The starting design is a nanobody (VHH) that sits against a largely helical face of a lysozyme from Enterobacteriaceae, engaging it with all three CDR loops and part of the framework.

Target sequence: MPLRSTHFTPACVAFIQQWQGLSLEKYQDKNGVWVIGYGHEITADETFDTPITAMQAESLLLADLKRCEALIHEKRPQLKDRFQQEALIAWIFSVGITRFSTTEIWPGAISQPEMF

Starting nanobody: EVQLVESGGGLVQPGGSLRLSCAASGRTSNILIMAWYRQAPGKGRELVAGIVSNGIIIYADSVKGRFTISRDNAKNTLYLQMNSLRPEDTAVYYCVAIQSVPVSGYVSRNEHYEYWGQGTLVTVSS

Co-folded model of the target and the binder:
């Protein structure tokens, strides 16, 4: 039952899932950050003592994408192009949401995604 | 491990052009992002342009319309065509590659590795 009602394109979501990989158990990345699911950085208010399901991992990803969208709206309120927004979201996930404020990333020309 | 070697920097007058190249070698599979960063004297490093393996391209606002990033996947080479150069483009330009490699174990996860070249100097001077 593949209901993934989201306002993000499937190509954007799929790229981020491929980039992050999937972990149903928490682990520390090479920077010591606790993560679970599709690269979800575990906050102090969260507890993941047992494995999560793939659906829970997807829910965490969608929540993180919405958080990135809010950050883009805050930092680039005049950026209206949905393609450019999704390009910037993909970039934020590749450098890490926590590190975004130290990297000034501004979308330029956006090519159609190329299939591998 | 990935090694990045930049070339193509030099001295050029305002309005001129340069083409930077960055050759990637070593264990280059799963390089999903390549980018150019620059560092001007007395400033921090800043993103100039980046290309994601799915074709997404990002430019800093300051270079949009003047610079073009491209990638030759067969040669694992990243290019930056810099046109209409200005004195404020003077900087050391760095090639960066970000690799996402599956890690074996109890969980299906990727580790991210970040590689930097040694940099190539671009001087735009009247």
């Amino acid at each position: 039952m593949p209901l993934r009602s989201t306002h993000f394109t499937p190509a954007c979501v799929a790229f981020i899932q491929q980039w992050q990989g999937l972990s149903l158990e928490k682990y520390q990345d090479k920077n010591g950050v606790w993560v679970i699911g599709y690269g979800h950085e575990i906050t102090a208010d969260e507890t993941f003592d047992t494995p999560i399901t793939a659906m829970q991992a997807e829910s965490l990803l969608l929540a993180d994408l919405k958080r990135c969208e809010a950050l883009i709206h805050e930092k680039r309120p005049q950026l209206k192009d949905r393609f450019q927004q999704e390009a910037l979201i993909a970039w934020i996930f590749s450098v890490g949401i926590t590190r975004f404020s130290t990297t000034e990333i501004w979308p330029g020309a956006i090519s159609q995604p190329e299939m591998f | 491990e990935v090694q990045l070697v930049e070339s193509g920097g030099g001295l050029v007058q305002p309005g001129g052009s340069l083409r930077l190249s960055c050759a990637a070698s070593g264990r280059t599979s799963n390089i999903l992002i390549m980018a150019w960063y620059r560092q001007a004297p007395g400033k921090g490093r800043e993103l100039v342009a980046g290309i994601v393996s799915n074709g997404i391209i990002i430019y800093a606002d300051s270079v949009k319309g003047r610079f073009t990033i491209s990638r030759d996947n067969a040669k694992n080479t990243l290019y930056l065509q810099m046109n209409s150069l200005r004195p404020e483009d003077t900087a050391v330009y760095y090639c960066v590659a970000i690799q996402s490699v599956p890690v074996s174990g109890y969980v299906s996860r990727n580790e991210h590795y970040e590689y930097w070249g040694q940099g190539t100097l671009v001087t735009v001077s009247s």

Numbering runs sequentially along each chain and follows no antibody scheme. All structures and outcomes here come from calculation, and none has been measured in an experiment.

The binder's CDR1 and CDR2 cover an aromatic patch formed by target F15, W19 and W91. CDR3 hydrogen-bonds to the target backbone around W19 and extends to target Y27 and K30. Salt bridges join binder D61 to target R76 and binder E114 to target R99. Each candidate is built on and compared with the baseline, meaning the best design so far.

What does I57M in CDR2 do? Predicted binding is essentially unchanged, so the starting design remains the baseline. The isoleucine only grazes target A109, I110 and S111, and the methionine only grazes target Q84. Binder V52 loses contact with target W91, and binder N54 its backbone hydrogen bond with target E114, at no evident cost.

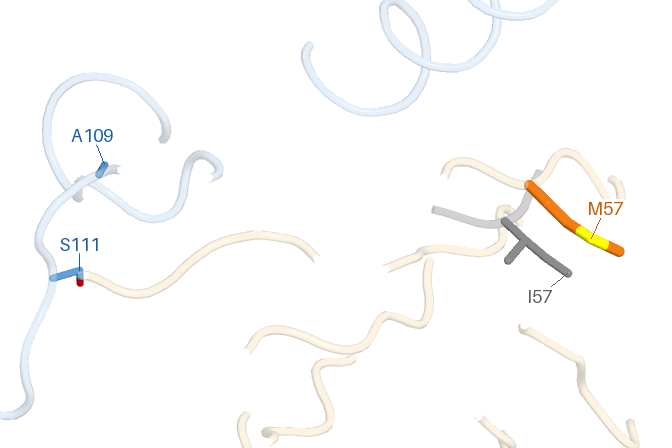
I57M near target A109 and S111, with the old side chain in gray, the new one in orange and target residues in blue. Only one of the repeated predictions is pictured each time, with dashes for its possible hydrogen bonds; only those that persist from model to model count as bonds in the text.

How does V107I in CDR3 compare? The calculation has no clear preference, and the baseline stays. Valine rests against target S23, while the longer isoleucine also reaches target E25. An extra carbon beside such polar residues probably offers little hydrophobic gain.

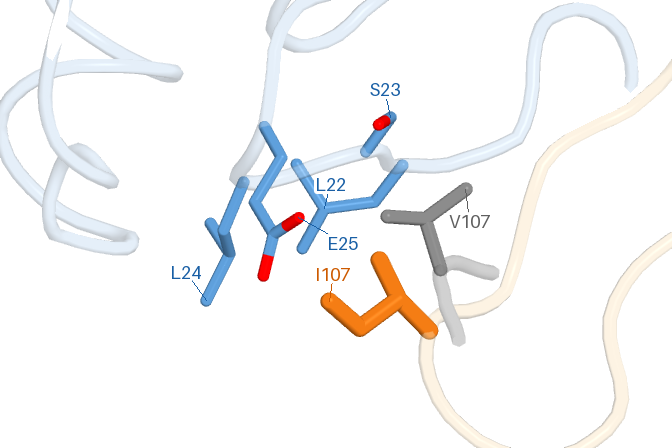
V107I with target L22, S23, L24 and E25.

What if the same position takes a charge, as in V107R? Predicted binding again holds level, and valine is retained. Arginine gives up the contact with target S23 and finds no stable partner, though binder R109 now meets that serine. Binder N54 and H112 also lose backbone hydrogen bonds. The side chain at 107 appears to contribute little.

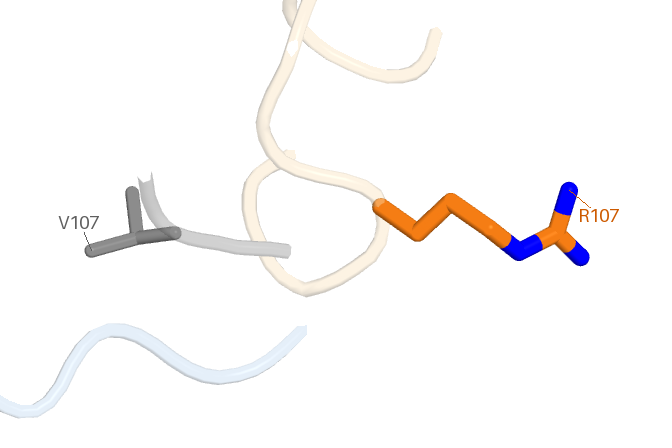
V107R, with the old binder overlaid on the new pose and no target residue near enough to draw.

Does the isomer swap I58L in CDR2 matter? The modelled interaction is about as strong as before, and the mutation is left behind. Isoleucine lies against target W91 and P107, whereas leucine keeps only P107, and binder N54 loses its contacts with target E114 and F116. Other binder residues still cover target W91, which may cushion the change.

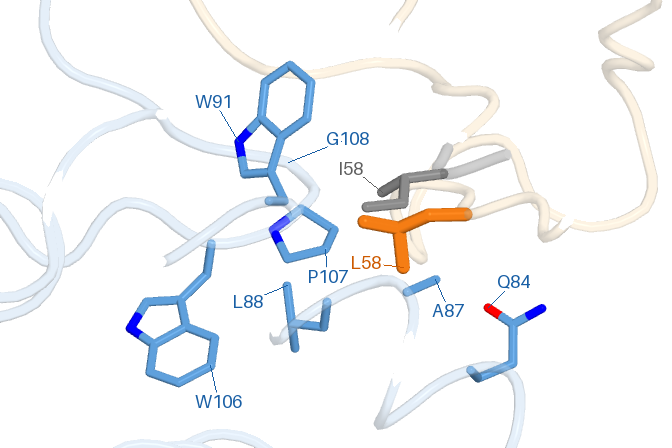
I58L among target residues including A87, L88, W91 and P107.

What happens with H112V/Y113W in CDR3? Predicted binding is reduced, and the candidate is dropped. In the baseline, binder H112 touches and hydrogen-bonds to target W19, its backbone bonds to target K30, and binder Y113 leans on that lysine. The candidate cannot be placed reliably on the target, so its contacts are unknown and neither mutation can be blamed alone.

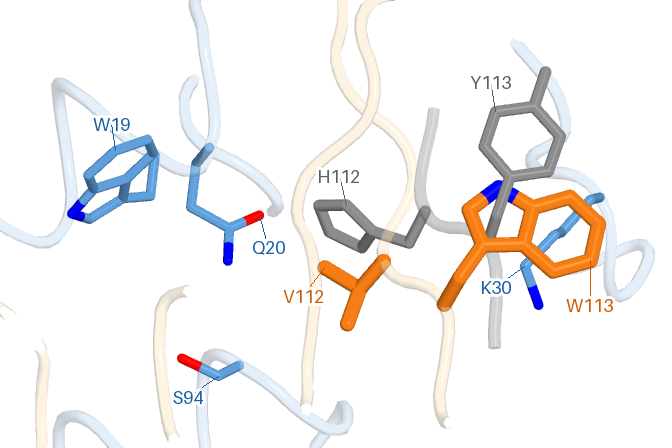
H112V/Y113W with target W19, Q20, K30 and S94.

How does N54I/H112W, spanning CDR2 and CDR3, fare? This pair is disfavored by the calculation, leaving the baseline as it is. Binder N54 normally contacts target F15 and F116, and binder H112 hydrogen-bonds to target W19. The larger, more hydrophobic replacements may fit poorly, but the model settles on no dependable arrangement and their effects cannot be separated.

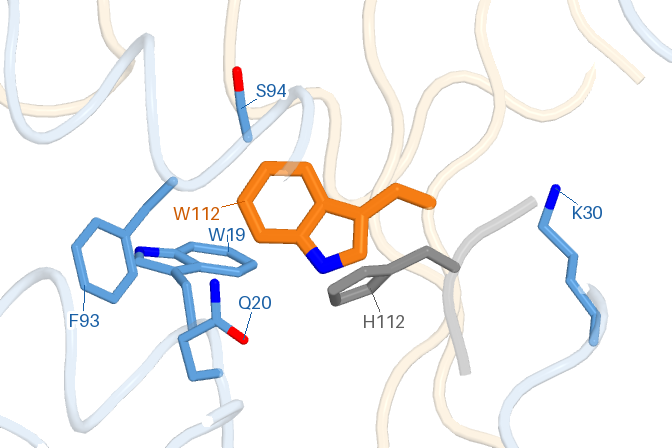
H112W with target W19, Q20, K30, F93 and S94.

What comes of L32W/R109H, in CDR1 and CDR3? Predicted binding is improved, and this candidate becomes the baseline. Leucine touches only target W19, while the broad tryptophan ring spans target F15, W19 and S94. Histidine lies against target Y27, as arginine does. Binder S53 gains a hydrogen bond to target W19, while bonds to the backbone of target Q18 and L22 disappear, along with a contact to target F116. This comparison alone cannot assign credit to either mutation.

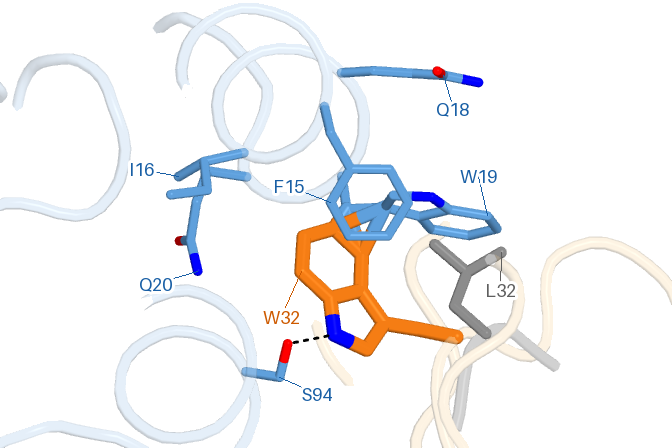
L32W with target residues including F15, W19 and S94.

From this baseline, what does W32Q do? It leaves predicted binding about the same, and W32 stays. Glutamine keeps the contact with target W19 but lets go of F15 and S94. Binder S53 loses its hydrogen bond, while binder N110 and H112 gain bonds to target Q18 and W19, respectively, perhaps in compensation. The large ring seems dispensable.

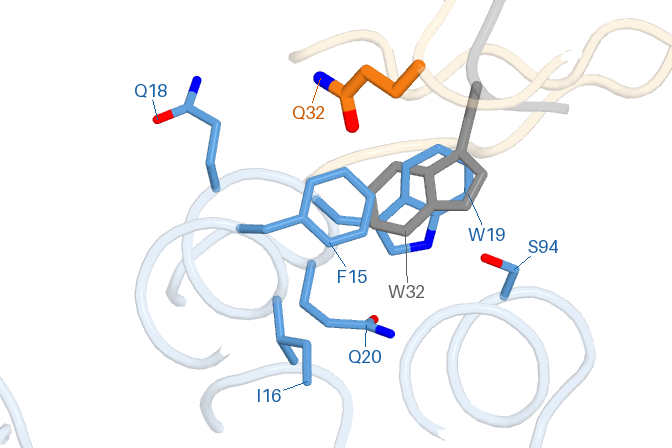
W32Q with target residues including F15, Q18, W19 and S94.

And what of the reversal H109R in CDR3? The modelled interaction gets weaker, so H109 is kept. Both side chains contact target Y27, and with arginine the hydrogen bonds to target Q18 and L22 even return, so the contacts do not readily explain the loss. Since W32 is present on both sides of the comparison, however, it isolates a contribution from histidine.

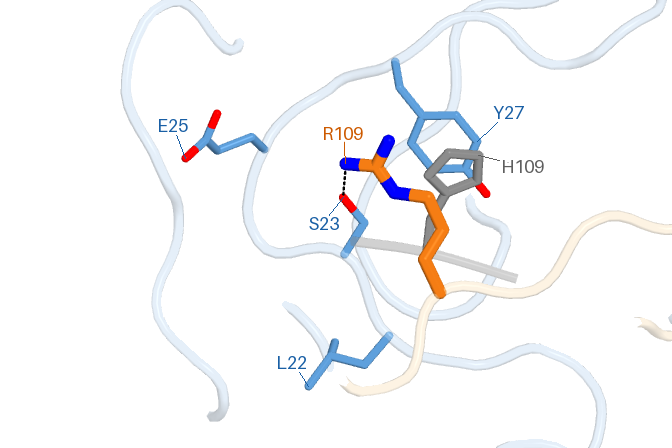
H109R with target L22, S23, E25 and Y27.

Where does I56L/H112F, in CDR2 and CDR3, stand? It is roughly level by the score and is not adopted. Leucine keeps target A87 and trades target P113 for F83 and E86. Phenylalanine lies against target W19 and Q20 but cannot make histidine's hydrogen bond to the W19 backbone. The salt bridge to target R99 is lost, while contacts with target A90 and L88 appear. Gains and losses may cancel, and in this combination histidine at 112 is replaceable.

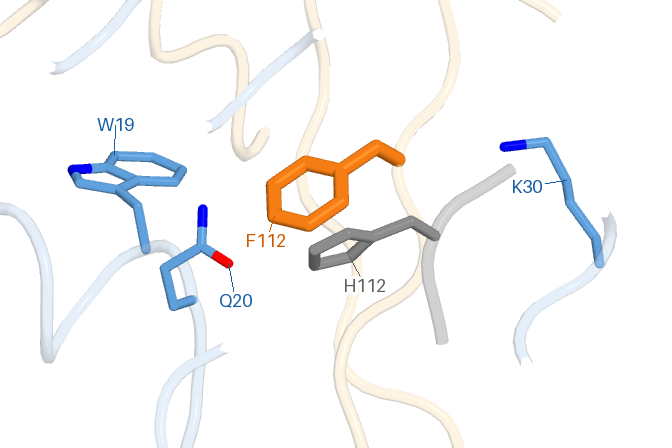
H112F with target W19, Q20 and K30.

What is the effect of I33W in CDR1? It is predicted to impair binding severely, and isoleucine stays. Binder I33 sits against target W91 and S94, and with tryptophan there is no trustworthy model of the complex. The likely reason is that the space against this helix cannot hold a double ring.

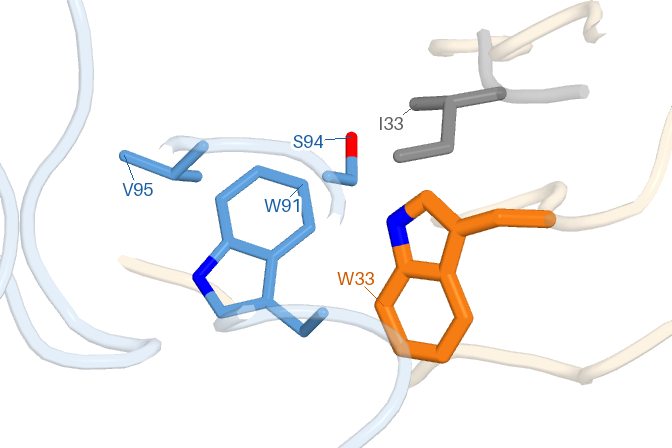
I33W with target W91, S94 and V95.

How does the interface respond to I56V in CDR2? Predicted binding hardly moves, and the baseline is retained. The shorter valine still meets target A87 but no longer reaches P113, while binder I58 picks up target L88. The missing carbon seems to carry little weight.

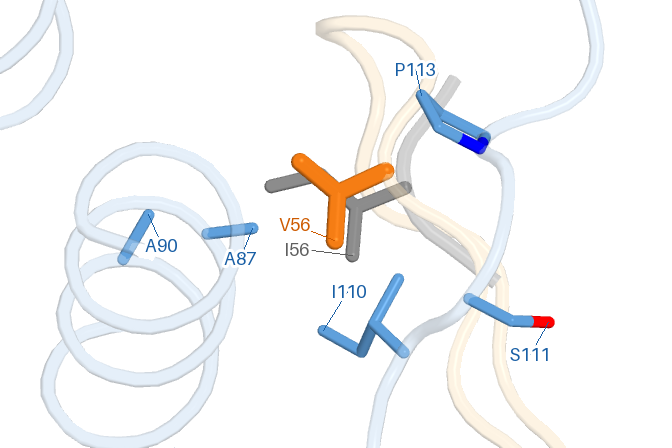
I56V with target residues including A87, A90 and P113.

Does N30T in CDR1 make a difference? The calculation rates the two about equally, so N30 remains. Asparagine and threonine each merely brush target W19, consistent with a peripheral site where one small polar residue serves as well as another.

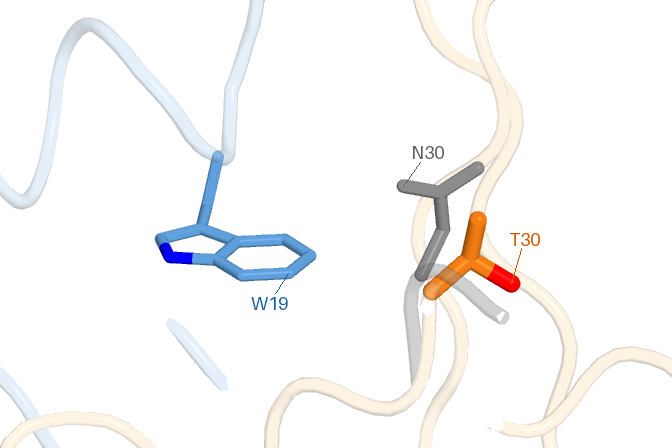
N30T beside target W19.

What about an aromatic ring in CDR2, through I56F? The modelled interaction is neither clearly stronger nor weaker, and I56 stays. Phenylalanine meets the same target residues as isoleucine, A87 and P113. Together with the leucine and valine candidates, this suggests that position 56 accepts hydrophobic side chains of various sizes.

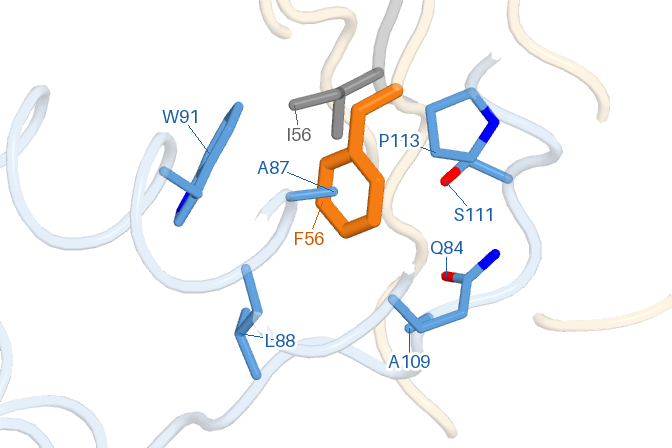
I56F with target residues including A87, W91 and P113.

What follows from G50D in CDR2? Predicted binding is sharply reduced, and the candidate is discarded. Glycine, with no side chain, lies just within reach of target W91, and the aspartate version has no reliable placement. It probably forces both bulk and an unpaired charge against the aromatic patch. A residue with little contact can still matter for the room it leaves.

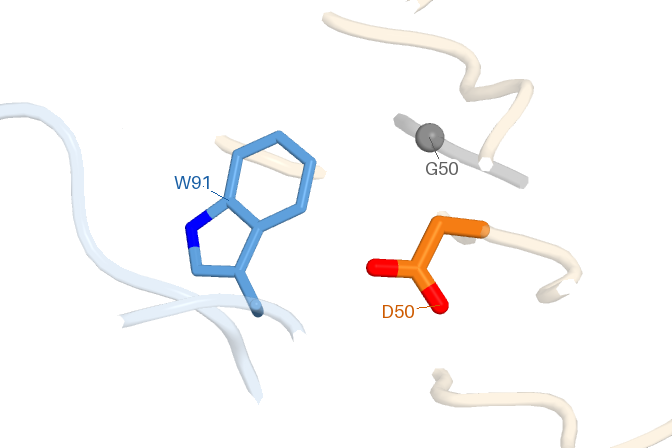
G50D beside target W91.

How does S108M in CDR3 turn out? This candidate is inferior by the score, so serine is kept. Both residues only skim target L22 and S23, and the contacts offer no explanation for the difference.

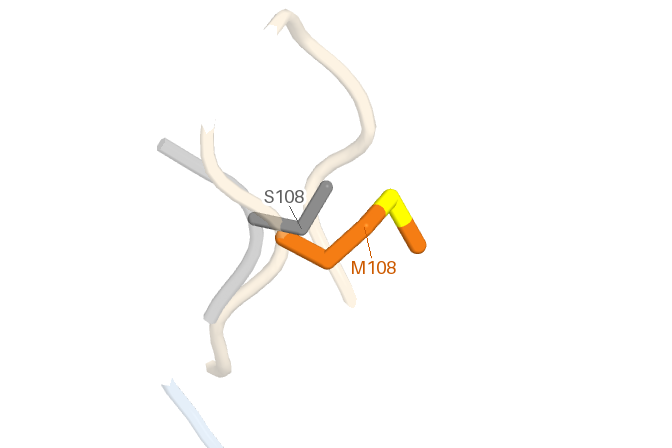
S108M, with no target residue near enough to draw.

What does S100V do in the same loop? The modelled interaction gets stronger, and V100 joins the baseline. Serine touches target W19 and hydrogen-bonds to its backbone, whereas valine keeps only the packing. Binder S53 and H112 also lose hydrogen bonds to that tryptophan, but binder I56 now reaches target F116 and binder I98 reaches target V95. Nonpolar contact plausibly outweighs these bonds, whose polar groups must shed water to form them.

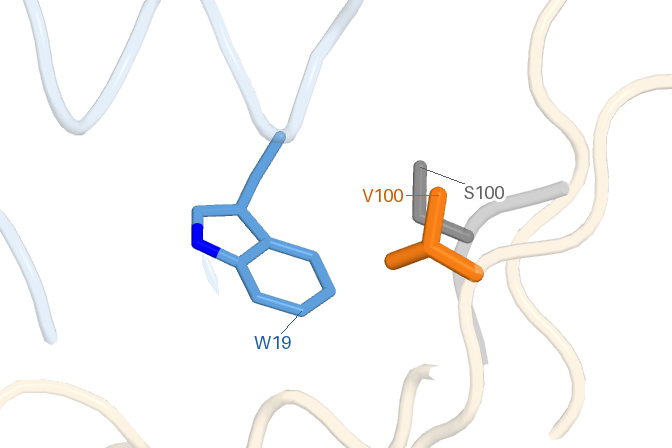
S100V beside target W19.

What is the result of V52F in CDR2? It is strongly favored by the calculation and is carried forward. Valine already contacts target F15 and W91, and phenylalanine keeps both while adding target A90. Binder S53 and I56 gain contacts with target W19 and F83, respectively, although binder I33 loses target S94. The ring probably fills space between the target's aromatic side chains that valine leaves open.

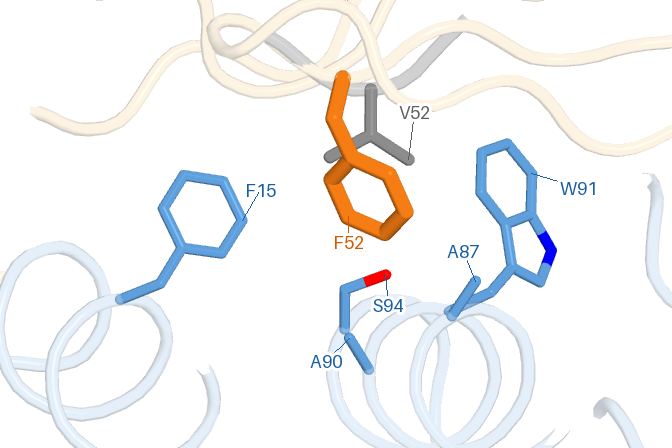
V52F with target F15, A87, A90, W91 and S94.

The best design overall is L32W/V52F/S100V/R109H. Its predicted binding is greatly improved over the start, though its interface is modelled with only moderate confidence.

Final nanobody: EVQLVESGGGLVQPGGSLRLSCAASGRTSNIWIMAWYRQAPGKGRELVAGIFSNGIIIYADSVKGRFTISRDNAKNTLYLQMNSLRPEDTAVYYCVAIQVVPVSGYVSHNEHYEYWGQGTLVTVSS

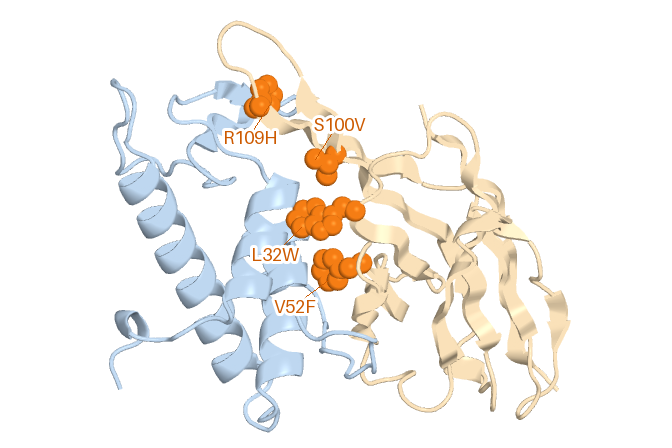
The final complex, with the target in pale blue, the binder in pale orange and side chains that differ from the start as orange spheres.

Against this target, the predictions favor well-fitted hydrophobic cover of target F15, W19 and W91. On the binder, that means an aromatic ring at 52, a small nonpolar residue at 100, and I33, A35, L47 and I58 gathered around target W91. Binder W32 adds cover, though glutamine does about as well. In CDR3, the calculation prefers histidine to arginine at 109, beside target Y27, and serine to methionine at 108. The final model also retains hydrogen bonds from this loop to target W19 and K30, and the salt bridges to target R76 and R99, although no candidate isolates their value.

Binder positions 30, 56, 57, 58 and 107 tolerate the substitutions tried without predicted gain. The paired mutations H112V/Y113W and N54I/H112W are disfavored, and the predictions weigh most heavily against a bulky ring at 33 or an aspartate in place of G50, both next to target W91.